Designing a minibinder against Gar1

How can a small protein cover exposed hydrophobic side chains while accommodating the charges beside them? This site on Gar1, an H/ACA RNA-protein complex component from Methanococcales, mixes aromatic, aliphatic and charged residues on its strands, with prolines and lysines in the adjoining loops.

Target sequence: MKKIKILHKTPKGRIIGRTDRQPPLNAIVFLKTGDKTKLGKIYDVFGPVNKPYVEIIPFNSKVGSRALEVGEAIISDAKRGQKKRYKKRSR

Starting binder, 86 residues: SKIFQRKFKKVLNEIIELVKSKGIEVQVIDEEKNAALLFKLTKDGKELLLVLDYVIRDDGSPGLAVQVKDKEILKQSNEIVKRIMN

The two are predicted to dock like this:
Amino acid sequence: MKKIKILHKTPKGRIIGRTDRQPPLNAIVFLKTGDKTKLGKIYDVFGPVNKPYVEIIPFNSKVGSRALEVGEAIISDAKRGQKKRYKKRSR
Amino acid sequence: SKIFQRKFKKVLNEIIELVKSKGIEVQVIDEEKNAALLFKLTKDGKELLLVLDYVIRDDGSPGLAVQVKDKEILKQSNEIVKRIMN
């Protein structure tokens, strides 16, 4: 499980963090909270190869601002999210 | 090594003075001892990020690298690194 330390929010609302390995571009990032709220997607990776900075585009400004308060996020690329299927309605 | 750390600090100070001479406000927003610094550069409400990064050269010797999305700042920062590290 890859952790991101949240460092900064740019004037355009992008979130800058740091992690200990190269994450996939477009990977989904979650706030490190009990409910694992979705933060956004990795847009860019820069800085040191072995401990890079990441630029995250948050899904909305509210969750982006919350990222600074929480201070940590998680990249989970170990599995795809499961899609809930609706079965035919029972009577 | 003490010599590398002195060169690191000299490069750091000269890059800071370079950006300040252009009317740019500089703030360190992340620092890892002997590894990397992340600067926020602000002018006229616009922001750039600059990384000063510890690197290992191909021959195993220590070096420094700069990353910033501004051609002039990058060129002048690289000139500072080259002069001090060489």

Binding was never measured here, and every structure and outcome is a computed prediction. Each round mutates the best design so far, called the incumbent. Target residues are marked as Gar1's, and all others belong to the binder.

1. Is the D30E, D53E variant a stronger binder than the starting design? Prediction: no, far weaker. On strand 1, D30 forms a salt bridge with Gar1 R18, hydrogen-bonds to Gar1 Y53 and rests against Gar1 L7, while D53 on strand 3 meets Gar1 P48. The variant cannot be placed reliably. Both charges are preserved, so the extra length is the likely problem, at either position or both.

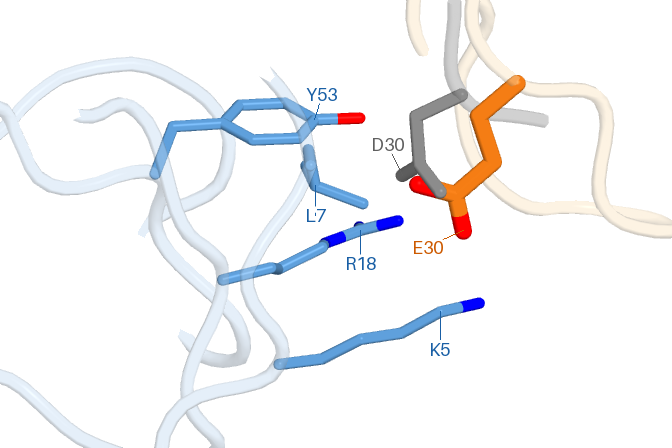
D30E laid onto the incumbent's pose near Gar1 L7, R18 and Y53, with the old side chain gray, the new one orange and target residues blue. Only one of the repeated predictions is pictured each time, with dashes for its possible hydrogen bonds; a bond that most other predictions lack is treated as absent in the text.

2. If we introduce D53Q, should we expect the binder to improve? Prediction: yes, improvement is expected. D53 contacts only Gar1 P48, whereas Q53 also reaches Gar1 G47. A longer, neutral side chain plausibly suits this uncharged stretch of loop. The variant becomes the incumbent.

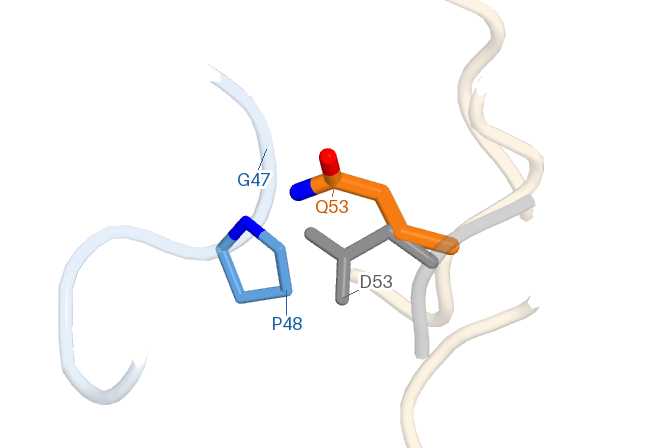
D53Q beside Gar1 G47 and P48.

3. Does L49N damage binding to the target? Prediction: it does, severely. L49 on strand 3 lies against Gar1 I16, but N49 meets Gar1 F46 instead. E47 also leaves Gar1 H8 for Gar1 T10 and K12, and E32 loses its packing against Gar1 R18. The cost may come from the lost hydrophobic contact, these rearrangements, or both.

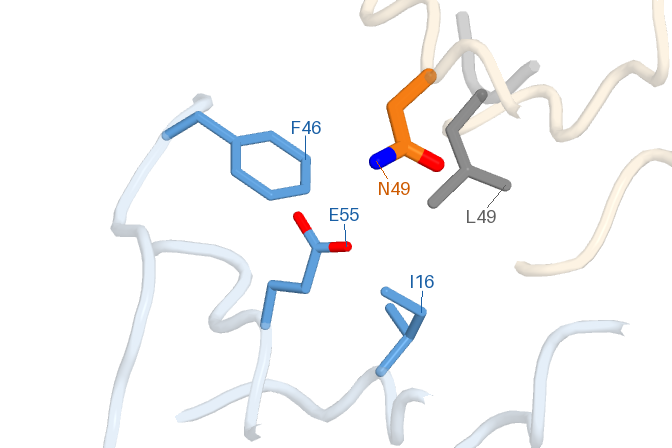
L49N near Gar1 I16, F46 and E55.

4. Is E32D with K40L likely to harm binding? Prediction: no, it is likely beneficial. The shorter D32 on strand 1 keeps the salt bridge to Gar1 R18, while L40 on strand 2 gives up lysine's contact with Gar1 H8. Packing is redistributed: I29, A35 and L37 gain Gar1 I16, P48 and F46 respectively, as A36 and L38 lose contacts. Strand 2 may now sit better, though neither mutation can be credited alone. Both are carried forward.

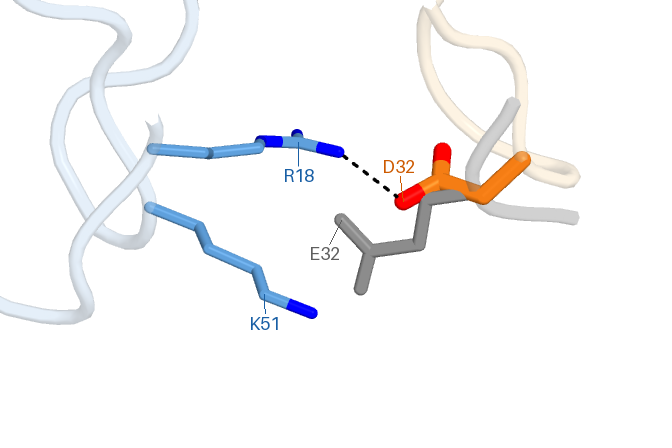
E32D beside Gar1 R18 and K51.

5. Is E47W with Q67V affinity-enhancing, affinity-reducing or neutral? Prediction: affinity-reducing. E47 on strand 3 now hydrogen-bonds to Gar1 T10 and the Gar1 K12 backbone, and Q67 on strand 4 to the Gar1 G47 backbone. W47 offers only packing against Gar1 T10 and P11, and V67 has no lasting contact. Bulk apparently fails to replace those polar bonds.

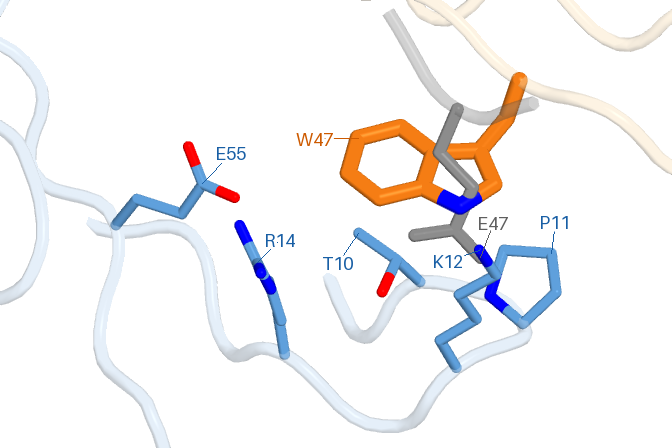
E47W near Gar1 T10, P11 and K12.

6. Does the R6M, E25D, L49N, Q53M variant bind more strongly than the incumbent? Prediction: yes, more strongly. Positions 6 (helix 1) and 25 (strand 1) lack persistent target contacts before and after. M53 keeps Gar1 G47 and P48, perhaps favoring them through its nonpolar character. N49 retains Gar1 F46 but loses Gar1 I16, and I29 moves from Gar1 I16 to Gar1 L7. L49N, so costly in round 3, may be tolerated because E47 has already changed partners, or may be offset by the other mutations. All four enter the incumbent.

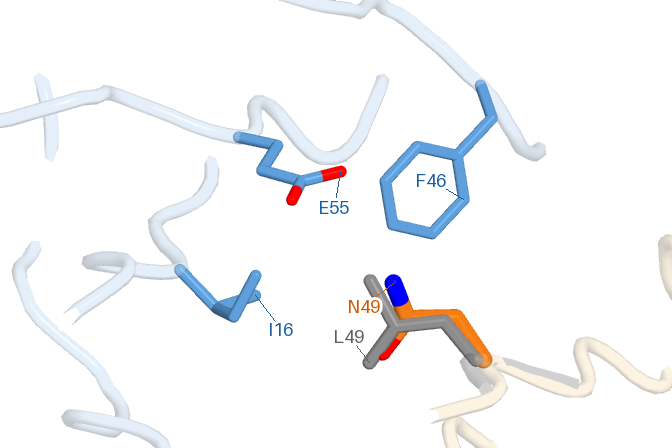
L49N with Gar1 I16, F46 and E55.

7. Should we expect improvement from Q27S, D30I, A35W and E47F together? Prediction: no, expect a steep decline. No dependable binding pose emerges. Isoleucine cannot reproduce D30's bonds to Gar1 R18 and Y53, nor phenylalanine E47's to Gar1 T10 and K12. Tryptophan may also crowd Gar1 P48, where A35 sits, while Q27 has only a marginal contact with Gar1 H8 to lose. The individual costs cannot be separated.

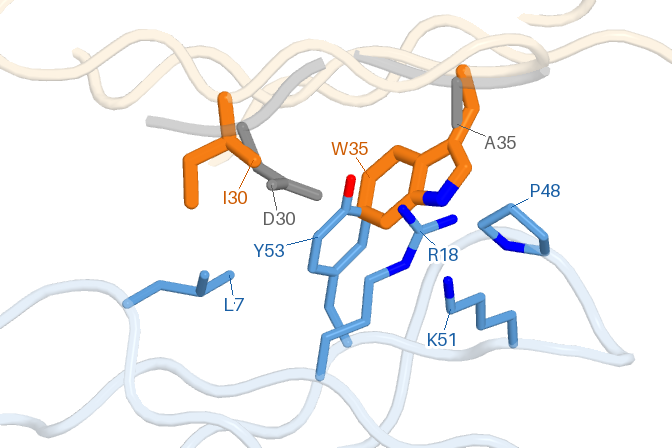
A35W and D30I laid onto the incumbent's pose near Gar1 L7, R18, P48 and Y53.

8. Does F39Q with E47Y damage binding? Prediction: it does; binding suffers. F39 on strand 2 spans Gar1 H8, T10 and P11, whereas Q39 gains a hydrogen bond to Gar1 H8 but loses Gar1 T10. Y47 leans on Gar1 T10 and P11 without glutamate's hydrogen bonds, and G45's backbone bond to Gar1 K12 disappears. The new bond seems insufficient compensation.

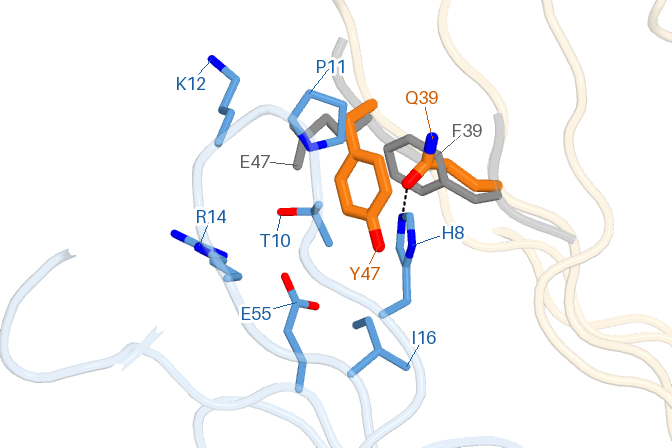
E47Y and F39Q near Gar1 H8, T10, P11 and K12.

9. Is G45R likely to be harmful? Prediction: no, likely neutral. On strand 3, glycine's backbone hydrogen bond to Gar1 K12 gives way to an arginine that merely grazes Gar1 P11 and K12. That bond appears dispensable, and the incumbent keeps G45.

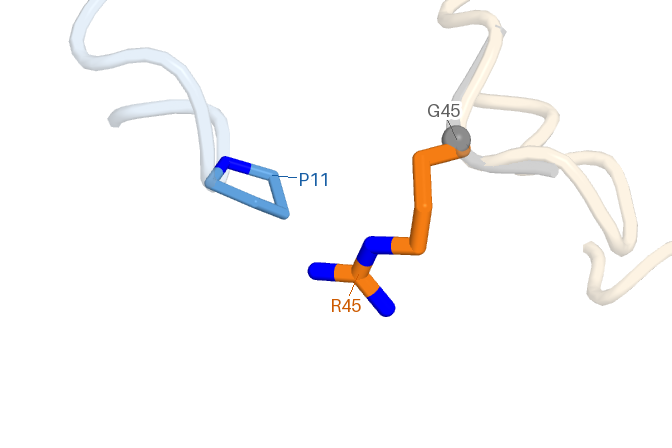
G45R beside Gar1 P11.

10. Does Q27E enhance affinity, reduce it or leave it unchanged? Prediction: essentially unchanged. Q27 on strand 1 only brushes Gar1 H8, and E27 has no consistent partner. The added charge probably lies too far out to matter, and it is not adopted.

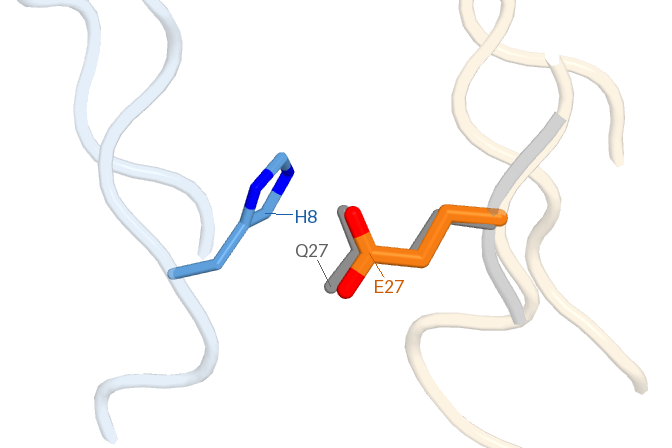
Q27E beside Gar1 H8.

11. Is the D32N, E47Q variant a stronger binder than the incumbent? Prediction: no, much weaker. N32 replaces the salt bridge to Gar1 R18 with a hydrogen bond. Q47 touches Gar1 P11 and K12 but lacks E47's hydrogen bonds, and G45's bond goes too. Since these amides resemble the acids in shape, negative charge seems important at one or both positions.

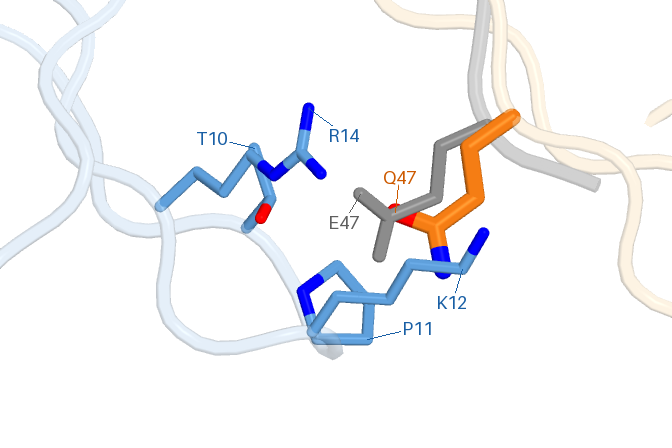
E47Q near Gar1 T10, P11, K12 and R14.

12. If we introduce D32R, should the binder improve? Prediction: no, expect a decline. The salt bridge is replaced by a positive charge close to Gar1 R18. Attraction presumably turns into repulsion, and this single mutation supports keeping an acid here.

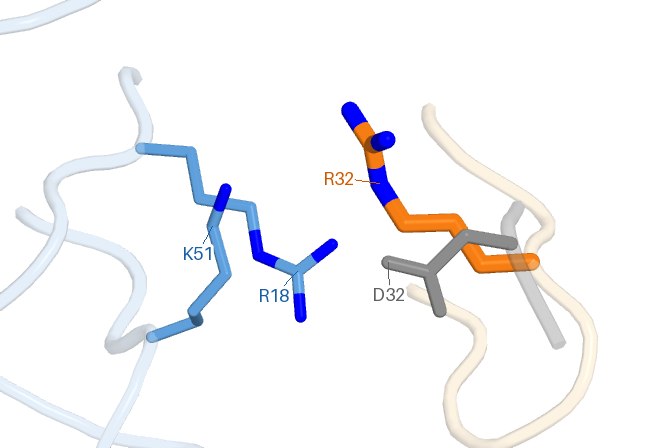
D32R beside Gar1 R18 and K51.

13. Does L37W with K69Y damage binding? Prediction: it does, badly. L37 on strand 2 rests on Gar1 Y53, and W37 adds Gar1 L7, H8, I16 and F46. However, loop residue K69 trades its salt bridge with Gar1 D44 for a glancing tyrosine contact, and G45's bond is lost. The missing charge pair may outweigh the wider packing, or tryptophan may itself fit poorly.

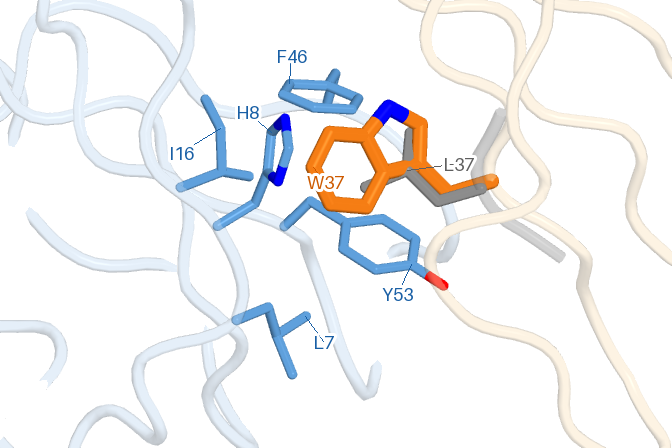
L37W among Gar1 L7, H8, I16, F46 and Y53.

14. Are D32N, A36E, L41P and Q67M together likely to be harmful? Prediction: yes, very harmful. N32 loses the salt bridge to Gar1 R18, and M67 exchanges a hydrogen bond to the Gar1 G47 backbone for packing against Gar1 F46 and G47. On strand 2, E36 skims Gar1 Y53 as alanine does, while P41 loses a faint contact with Gar1 P11 and could disrupt strand pairing. Any of these may contribute.

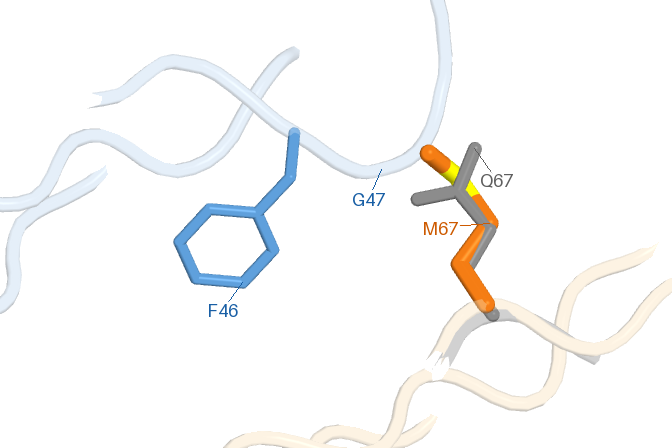
Q67M beside Gar1 F46 and G47.

15. Is the combination A36G, L37F, L41R, K69M affinity-enhancing, affinity-reducing or neutral? Prediction: strongly affinity-reducing. Positions 36 and 41 lose their slight contacts, F37 adds Gar1 I16, and M69 lies against Gar1 I16, F46 and E55 instead of pairing with Gar1 D44. The binder shifts, gaining a salt bridge from E72 to Gar1 K12 but losing F39's packing and E47's hydrogen bond at Gar1 T10. As in round 13, enlarging L37 and removing K69 coincide, so their effects remain entangled.

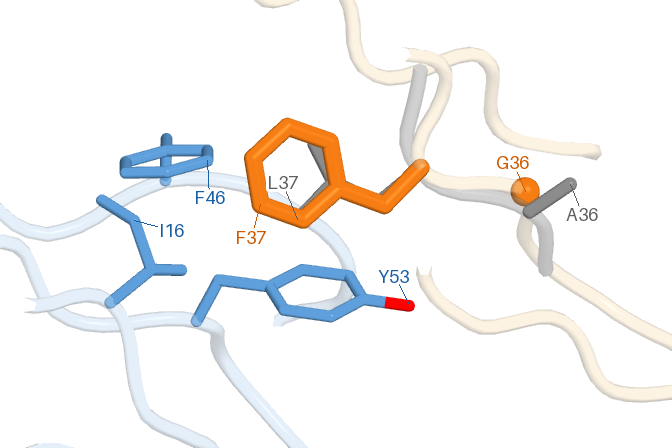
L37F and A36G near Gar1 I16, F46 and Y53.

16. Does the F39T, M53S variant bind more strongly than the incumbent? Prediction: no, more weakly. In place of F39's broad contact with Gar1 H8, T10 and P11, T39 hardly reaches Gar1 H8. S53 keeps Gar1 P48 but loses Gar1 G47. These smaller, polar side chains probably bury too little surface between them.

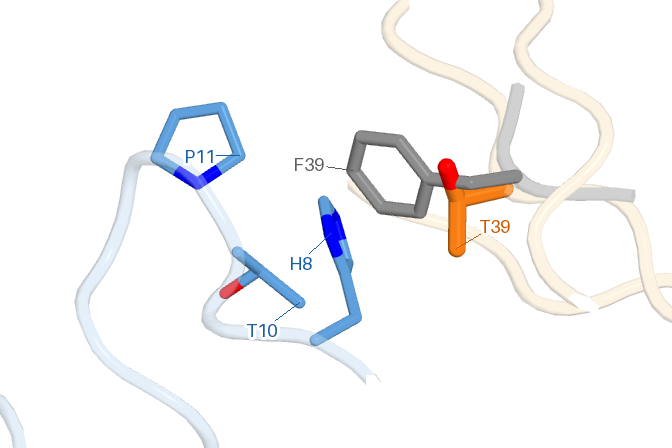
F39T near Gar1 H8, T10 and P11.

17. Should we expect F39Y with M85L to improve the binder? Prediction: no, expect a decline. Y39 covers Gar1 H8, T10 and P11 just as F39 does, and position 85 on helix 2 has no stable target contact either way. The contacts do not explain this result.

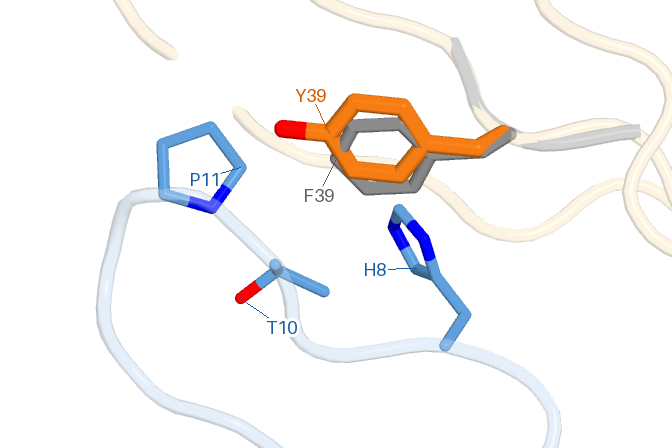
F39Y near Gar1 H8, T10 and P11.

18. Does V51W damage binding? Prediction: it does; binding suffers greatly. V51 on strand 3 sits against Gar1 F46, G47 and Y53. W51 loses Gar1 Y53, and Q67's hydrogen bond to the Gar1 G47 backbone disappears. The large ring probably does not fit the space that valine fills.

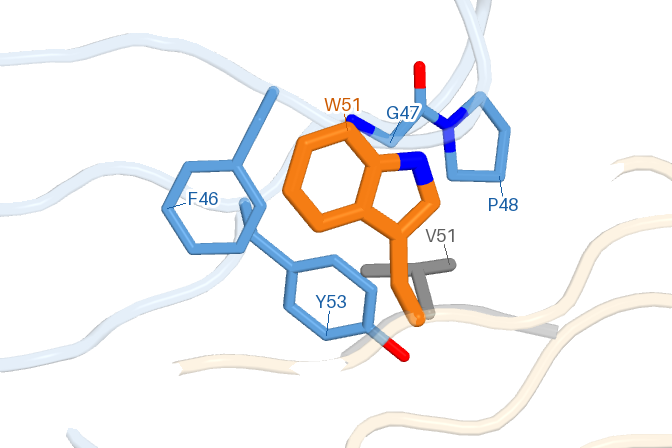
V51W among Gar1 F46, G47, P48 and Y53.

The best design is the round 6 incumbent, carrying R6M, E25D, E32D, K40L, L49N and D53M (by way of Q53). Its interface is modelled with confidence, and it is predicted to bind far better than the start.

Final sequence: SKIFQMKFKKVLNEIIELVKSKGIDVQVIDEDKNAALLFLLTKDGKELNLVLMYVIRDDGSPGLAVQVKDKEILKQSNEIVKRIMN

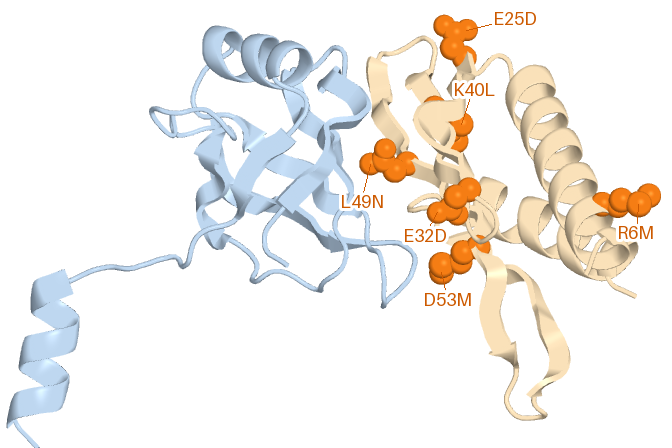
The final complex, with Gar1 pale blue, the binder pale orange and side chains that differ from the start as orange spheres.

What does this target want? The predictions favor modestly sized hydrophobic residues on its aromatic patch: V51 against Gar1 F46 and Y53, and L37 against Gar1 Y53. They also favor F39 across Gar1 H8, T10 and P11, and a long, neutral side chain at position 53 over Gar1 G47 and P48.

Around that packing, they favor matched polar partners: the short acids D30 and D32 at Gar1 R18, E47 at Gar1 T10 and K12, Q67 at the Gar1 G47 backbone, and K69 at Gar1 D44. Many of these preferences rest on combined mutations, with the most direct evidence at positions 32, 51 and 53. Positions 27 and 45 tolerate the changes tested singly, while the outcome of L49N depends on the accompanying sequence.

The predictions discourage a bulky ring at position 51, a positive charge at position 32, and trading salt bridges or side-chain hydrogen bonds for hydrophobic contact alone.